User: The target is a DUF4259 domain-containing protein from Flavobacteriales.

Target sequence: MIVEENYIQKAGGDSADNVNLSDIRKAILELSKMDDEHGAFWVGIFGPEIDEVVLEVHKDLTLIGNFDGTAENEIKKVAKNWNEVESNFELLLNGNLTELKKRLKKN

Starting nanobody, numbered sequentially like the target: QVKLEESGGGSVQTGGSLRLTCAASGRTVEDLDVGWFRQAPGKEREFVSGIRYKGGRTGYADSVKGRFTISRDNAKNTVDLQMNSLKPEDTAIYYCAAAEGYARLTRPEYWDYWGQGTQVTVSS

Predicted complex (target, then binder):
């Protein structure tokens, strides 16, 4: 699906619009080194056929995907490592939502 | 620093309409994510609708899509929730919330400021 806009929001307050994978890698590195219990960030995407899809990650490698704006349909997964986290954000940024949802549902 | 005050709650019959208003002070609503949550007795607080600070994009819970409309009035520094075709299931305390930056719409813990709530009661 076509991604028209995106944003990143960090739980600590910083945000930016229209980030790329290099920006995500920097956010992952920053998050992995935090000594803060509030360590998390999320990225939202928008497009002509996409209202808003959000992928959230925590320092403990928990990923949370929201594909339809409801809390009951959120999909949670604990990633094995930061490389898996990065690959899920790449799918998000590229609008490959079918594959992203599939990966989040796998144990 | 940001204060939110809800108004417009009350009692209506099924099929009726109400308009809730969230008045903000301390900050301009155009610089905040603003949303409405609701809590029915015995239930957890749930997302109803939100409006993003940049671009004014709106979001709605599935249960209210097509019936509720969120809007922002920068001149009055308010955010309104127009609620049409009300059902008994919409009975709840409605809360205005605001966040600096892009809130996680469905996650109350990522919203920084909260109003006191206003009761909406929809009778059969």
């Amino acid at each position: 699906m076509i991604v028209e806009e995106n944003y990143i929001q960090k739980a600590g307050g910083d945000s930016a619009d229209n980030v790329n994978l290099s920006d995500i890698r920097k956010a992952i590195l920053e998050l992995s080194k935090m000594d803060d219990e509030h360590g998390a960030f999320w990225v939202g995407i928008f497009g002509p056929e996409i209202d808003e899809v959000v992928l959230e990650v925590h320092k403990d490698l928990t990923l949370i995907g929201n594909f339809d704006g409801t809390a009951e349909n959120e999909i949670k997964k604990v990633a094995k490592n930061w490389n898996e986290v990065e690959s899920n954000f790449e799918l998000l940024l590229n609008g490959n939502l079918t594959e992203l949802k599939k990966r989040l549902k796998k144990n | 620093q940001v204060k939110l005050e809800e108004s417009g709650g009350g009692s209506v019959q099924t099929g009726g309409s109400l308009r809730l208003t969230c008045a903000a002070s301390g900050r301009t609503v155009e610089d905040l994510d603003v949303g409405w949550f609701r809590q029915a007795p015995g239930k957890e607080r749930e997302f109803v609708s939100g409006i993003r600070y940049k671009g004014g994009r709106t979001g709605y819970a599935d249960s209210v899509k097509g019936r509720f409309t969120i809007s922002r009035d920068n001149a009055k520094n308010t955010v309104d929730l127009q609620m049409n075709s009300l059902k008994p299931e919409d009975t709840a305390i409605y809360y205005c919330a605001a966040a600096e930056g892009y809130a996680r719409l469905t996650r109350p813990e990522y919203w920084d400021y909260w109003g006191q709530g206003t009761q909406v009661t929809v009778s059969s």

Advisor: Every structure and binding outcome here comes from prediction, and none from measurement.

User: What happens with glycine in place of the binder's Thr106? That CDR3 threonine rests against the target's Thr70 and Ala71 and hydrogen-bonds to Glu74.

Advisor: This candidate underperforms the starting design in silico. The nanobody adopts a different pose, with Gly106 forming a backbone-to-backbone hydrogen bond to the target's Gly13. Threonine's methyl and hydroxyl groups probably help hold the loop in its original position, and glycine offers neither.

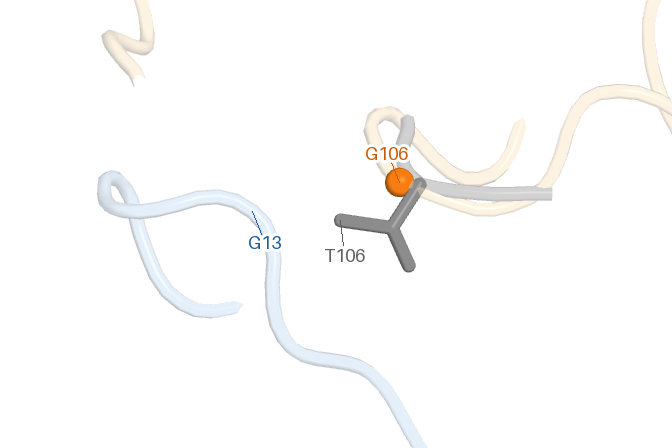
Glycine in place of Thr106 near the target's Gly13, with the old binder laid onto the new pose; the old side chain is gray, the new residue orange and the target's residues blue. These views use one predicted model apiece and draw its polar contacts as dashes; only those that persist from model to model count as bonds in the text.

User: In CDR2, the binder's Arg52 hydrogen-bonds to the target's Tyr7 and forms a salt bridge with its Glu52. How does lysine fare there?

Advisor: Predicted binding is weaker. Lys52 keeps the salt bridge and lies against the target's Phe46, but the bond to Tyr7 is gone. Charge alone apparently does not reproduce the fit of arginine's broad, flat tip.

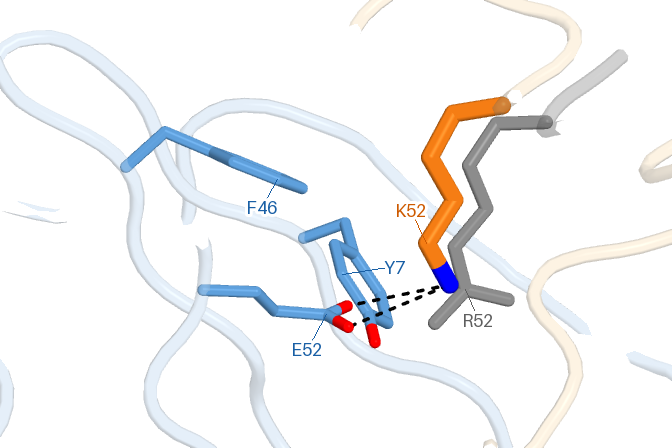
Lysine in place of Arg52, with the target's Tyr7, Phe46 and Glu52.

User: And tyrosine in place of Arg52, the partner of the target's Tyr7 and Glu52?

Advisor: It scores far below the incumbent, which is still the starting design. The model cannot place this candidate reliably, so there are no new contacts to read. A long, rigid, uncharged side chain may be poorly shaped to engage the target's Glu52.

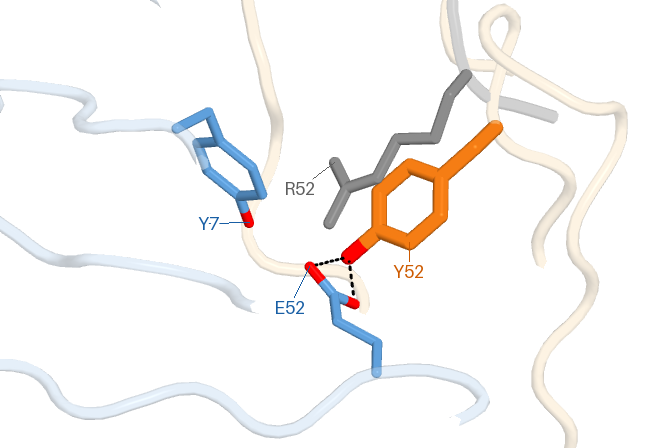
Tyrosine in place of Arg52, with the target's Tyr7 and Glu52.

User: The binder's Tyr102, in CDR3, lies against the target's Tyr7 and Gln9 and hydrogen-bonds to Asp17, while its backbone bonds to Gln9 and Trp42. What about glutamine in its place?

Advisor: That candidate is predicted to bind more weakly. Gln102 preserves the backbone bonds and the contact with Tyr7, but loses the packing against Gln9 and the bond to Asp17. Tyrosine likely suits this site because its ring covers a broad surface while holding a hydroxyl out toward the aspartate.

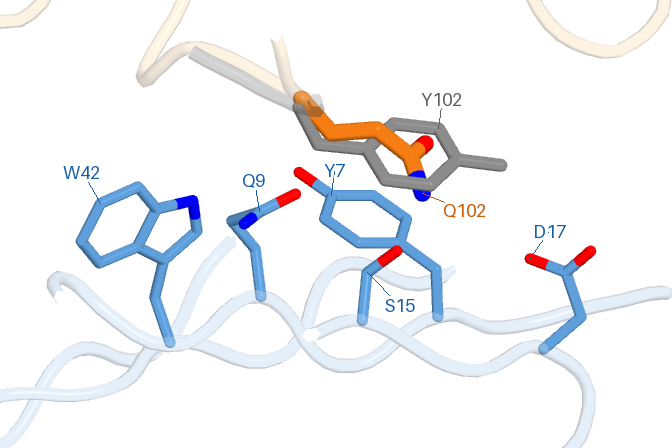
Glutamine in place of Tyr102, with the target's Tyr7, Gln9, Ser15, Asp17 and Trp42.

User: Would serine do in place of Tyr102? It also has a hydroxyl, and the tyrosine reaches the target's Tyr7, Gln9 and Asp17.

Advisor: Serine underperforms by a wide margin in silico, and the docking becomes uncertain. It is presumably too short to cover Tyr7 and Gln9 or to bring its hydroxyl to Asp17.

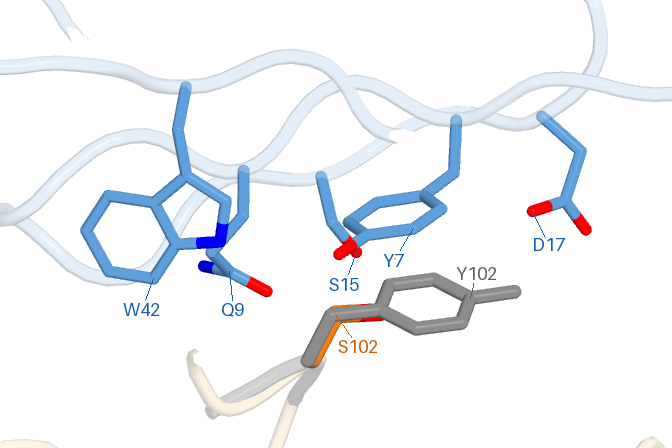
Serine in place of Tyr102, with the target's Tyr7, Gln9, Ser15, Asp17 and Trp42.

User: Next door, the binder's Gly101 only grazes the target's Gln9. What does serine in place of Gly101 do?

Advisor: It scores about level with the incumbent and is not carried forward. Ser101 brushes Gln9 just as lightly, which suggests there is room for a small neutral side chain but little for it to gain.

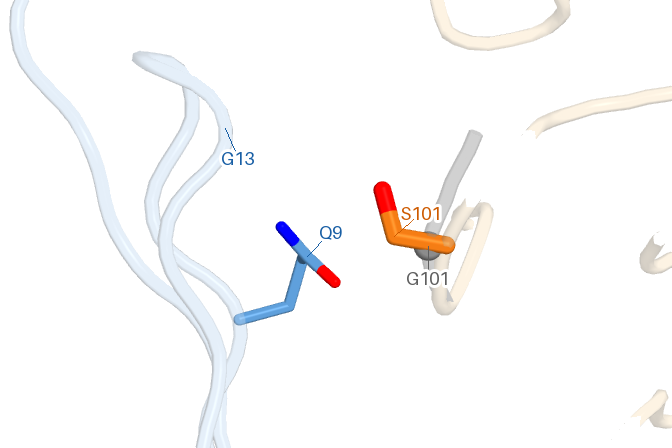
Serine in place of Gly101, with the target's Gln9 and Gly13.

User: How about proline in place of Tyr102, whose backbone bonds to the target's Gln9 and Trp42?

Advisor: Predicted binding is far weaker, and no dependable arrangement of the complex emerges. Proline lacks a backbone amide hydrogen and restricts the loop's shape, so it could disrupt that bonding as well as giving up the aromatic ring's contacts.

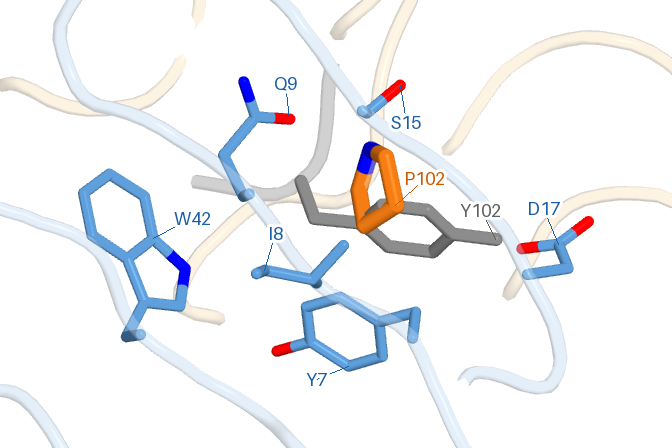
Proline in place of Tyr102, with the target's Tyr7, Ile8, Gln9, Ser15, Asp17 and Trp42.

User: Suppose glutamine goes in place of Arg52, which bonds to the target's Tyr7 and Glu52.

Advisor: The candidate scores far below the incumbent, with its position on the target unresolved. Glutamine can donate hydrogen bonds, so polarity by itself seems insufficient. Its amide may not meet the target's Glu52 at a useful distance or angle.

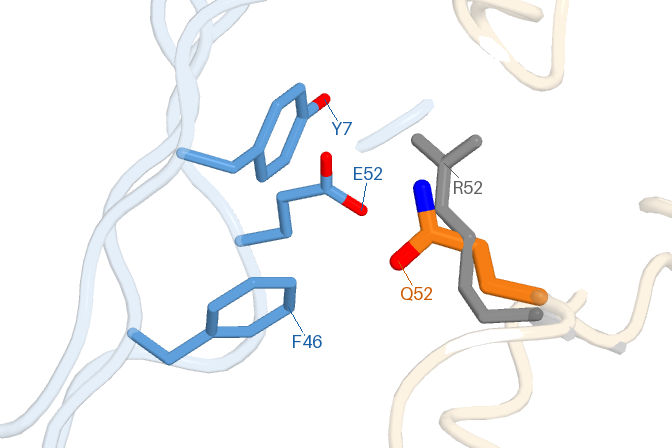
Glutamine in place of Arg52, laid onto the earlier design's pose, with the target's Tyr7, Phe46 and Glu52.

User: What of leucine in place of Tyr102, where the ring sits against the target's Tyr7 and Gln9?

Advisor: It is predicted to bind much more weakly, and the model finds no convincing placement. Leucine is hydrophobic, but it is branched rather than flat and cannot hydrogen-bond to the target's Asp17. Taken together, the changes here suggest that both tyrosine's shape and its polar tip matter.

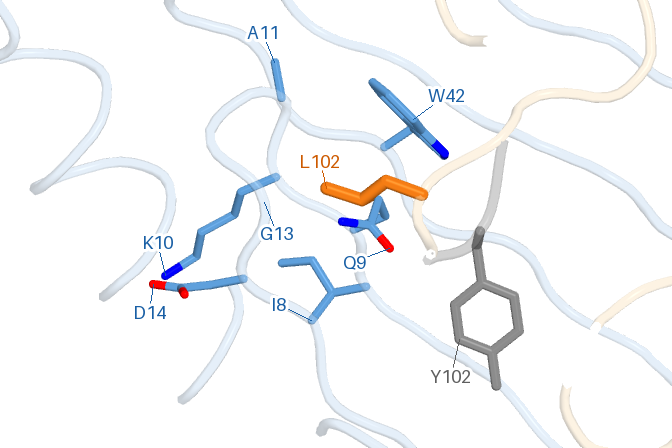
Leucine in place of Tyr102, laid onto the earlier design's pose, with the target's Ile8, Gln9, Lys10, Ala11, Gly13, Asp14 and Trp42.

User: And aspartate in place of Thr106, which touches the target's Thr70, Ala71 and Glu74?

Advisor: Aspartate underperforms in silico. The pose changes, leaving Asp106 against the target's Gly13, Asp14 and Ser15. It hydrogen-bonds to the side chain and backbone of Ser15, but sits close to the like charge of Asp14. In the original pose, a carboxylate would probably repel Glu74, to which threonine can donate a hydrogen bond.

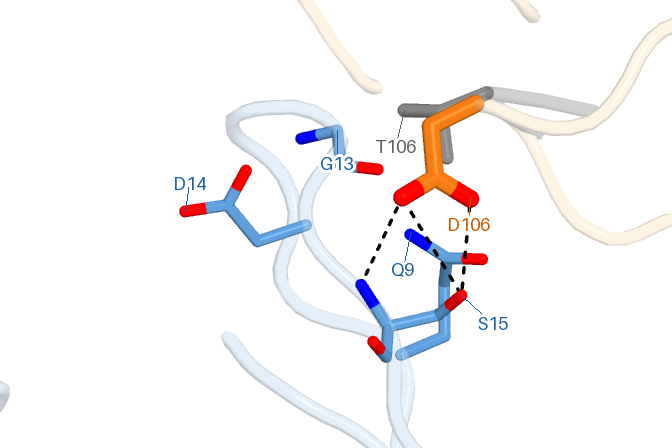
Aspartate in place of Thr106, with the old binder laid onto the new pose and the target's Gln9, Gly13, Asp14 and Ser15 drawn.

User: How does leucine fare in place of Arg52, between the target's Tyr7 and Glu52?

Advisor: Predicted binding is much weaker, with no trustworthy pose to inspect. Leucine's side chain can form neither a salt bridge nor a hydrogen bond, so it would likely leave the target's glutamate without a partner.

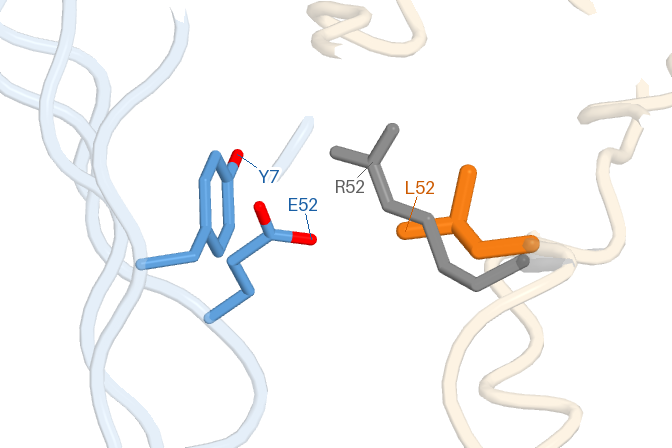
Leucine in place of Arg52, laid onto the earlier design's pose, with the target's Tyr7 and Glu52.

User: The binder's Asp112, late in CDR3, has no consistent contact with the target. What about serine in its place?

Advisor: This candidate outperforms the starting design in silico and becomes the incumbent. Ser112 makes no lasting contact either, so the contacts do not explain the gain. Removing a negative charge may help against such an acidic target, or the loop may settle more favorably.

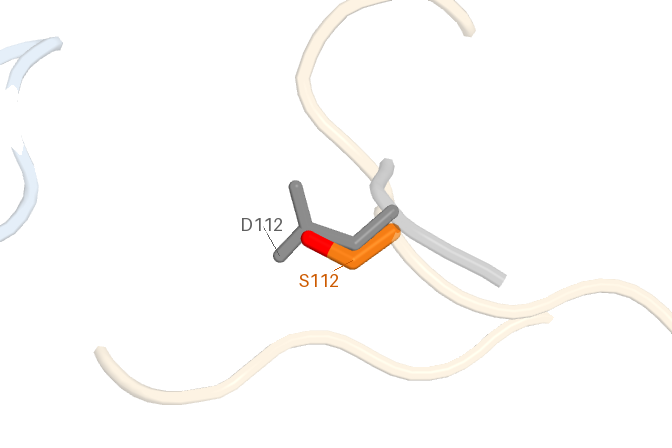
Serine in place of Asp112, with no target residue near enough to draw.

User: With Ser112 kept, what does leucine in place of Glu109 do? That CDR3 glutamate also lacks a regular partner on the target.

Advisor: It is predicted to bind more tightly, so the incumbent now carries both changes. Leu109 itself stays clear of the target. Elsewhere, the binder's framework Asp62 gains a backbone hydrogen bond to the target's Thr70, while the binder's Tyr110 loses its bond to the target's Glu56. That trade does not clearly account for the result, and shedding another negative charge is again a possible reason.

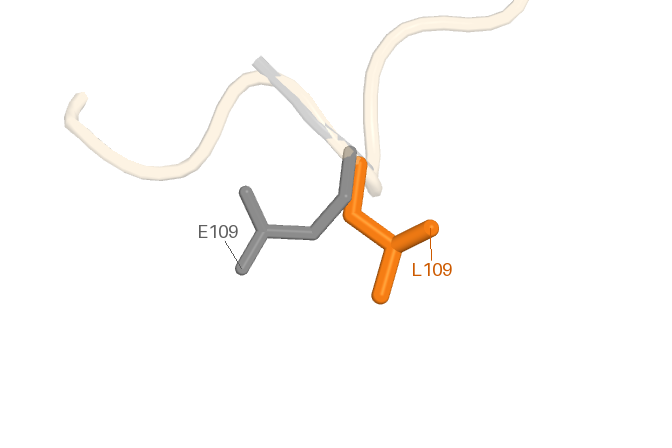
Leucine in place of Glu109, with no target residue near enough to draw.

User: And arginine in place of Ala99, another CDR3 residue without a stable target contact?

Advisor: It scores far below the incumbent, and the complex can no longer be modelled with confidence. Making the binder more positive is evidently no general remedy. Ala99 lies at the base of the loop, where a bulky side chain might distort CDR3, though no contacts confirm this.

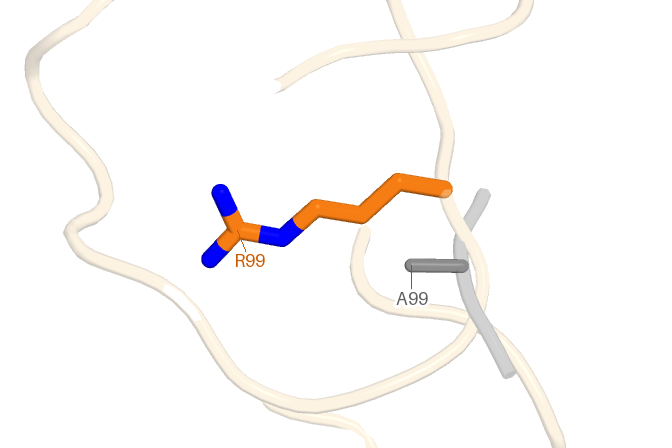
Arginine in place of Ala99, with no target residue near enough to draw.

User: What happens with aspartate in place of Gly101, which just brushes the target's Gln9?

Advisor: Predicted binding is far weaker. Asp101 presses against Gln9, and the binder's Asp62 loses its backbone bond to the target's Thr70. Since serine is tolerated here, the cost probably comes from aspartate's charge or greater size, and the closer contact does not make up for it.

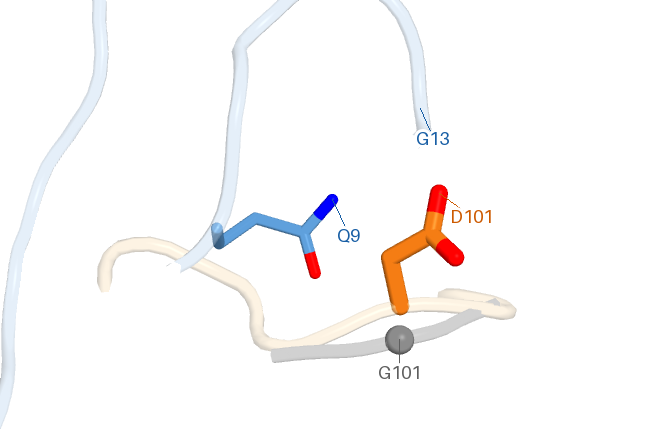
Aspartate in place of Gly101, with the target's Gln9 and Gly13.

User: The binder's Leu105, in CDR3, makes only glancing contact with the target's Glu52. How does tyrosine do in its place?

Advisor: The two perform about equally in silico, and leucine stays. Tyr105 hardly reaches the glutamate either. The binder's Thr106 gains packing against the target's Glu74, while the backbone bond from the binder's Asp62 to Thr70 disappears. Position 105 seems too peripheral for a larger ring to add much.

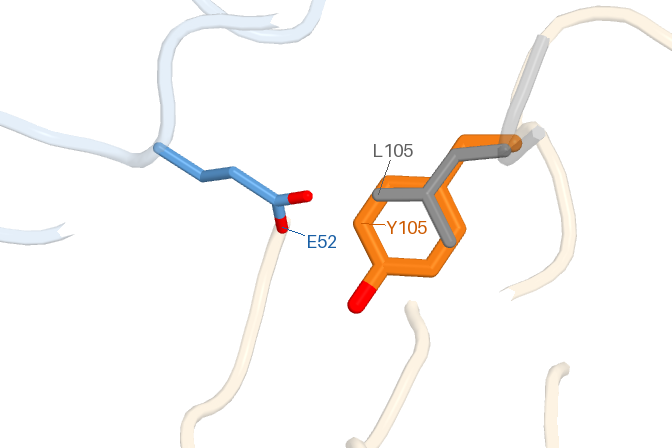
Tyrosine in place of Leu105, with the target's Glu52.

User: What about histidine in place of Arg52, with its hydrogen bond to the target's Tyr7 and salt bridge to Glu52?

Advisor: Predicted binding is essentially unchanged, and the incumbent keeps arginine. His52 nestles against the target's Phe46 and Glu52 and hydrogen-bonds to the latter. The binder's Tyr110 regains its bond to the target's Glu56, while the binder's Lys54 loses its packing against the target's Asp17. A compact ring that both packs and bonds to the glutamate can apparently stand in for arginine's interactions, although this candidate also carries Ser112 and Leu109, unlike the earlier ones at this position.

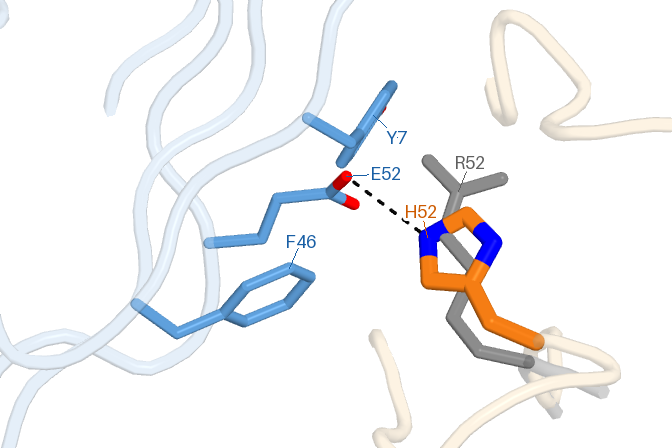
Histidine in place of Arg52, with the target's Tyr7, Phe46 and Glu52.

User: Which design comes out best, and what does this target want from a binder?

Advisor: The best has serine in place of Asp112 and leucine in place of Glu109. It scores far above the starting design, with a confidently predicted interface.

Its sequence is: QVKLEESGGGSVQTGGSLRLTCAASGRTVEDLDVGWFRQAPGKEREFVSGIRYKGGRTGYADSVKGRFTISRDNAKNTVDLQMNSLKPEDTAIYYCAAAEGYARLTRPLYWSYWGQGTQVTVSS

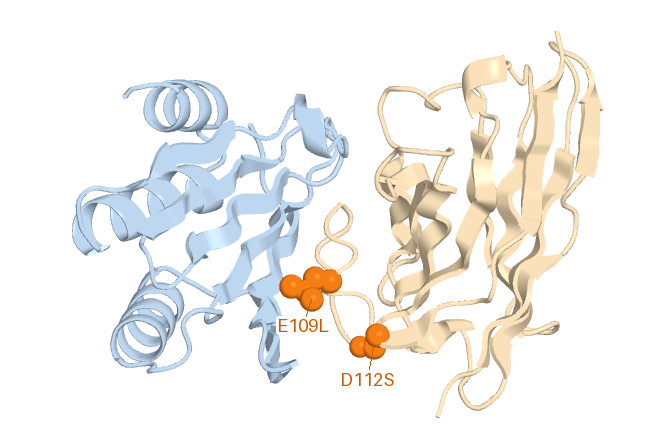
The final complex, with the target pale blue, the binder pale orange and the side chains that differ from the start as orange spheres.

The predictions favor tyrosine at binder position 102, covering the target's Tyr7 and Gln9 and reaching Asp17, and threonine at 106, fitted against Gly69, Thr70 and Ala71 and bonded to Glu74. Binder position 52 favors arginine or histidine, seemingly for a flat, nitrogen-rich group that engages the target's Glu52.

Around these, basic binder residues meet the target's acids in the model: Lys54 pairs with Asp17, Arg57 with Glu4, Lys65 with Asp51, Arg104 with Glu56 and Glu74, and Arg107 with Glu56. The binder's Arg104 and Tyr110 also lie against the target's Trp42. None of these binder residues is varied, so their individual importance is unknown.

Away from direct contact, the predictions favor neutral residues over acids at 109 and 112, and they accept leucine or tyrosine at 105. They argue against aspartate at 101 or 106, glycine at 106, arginine at 99, and lysine, glutamine, leucine or tyrosine at 52. They favor keeping 99 and 101 small and uncharged, and leaving Tyr102 in place.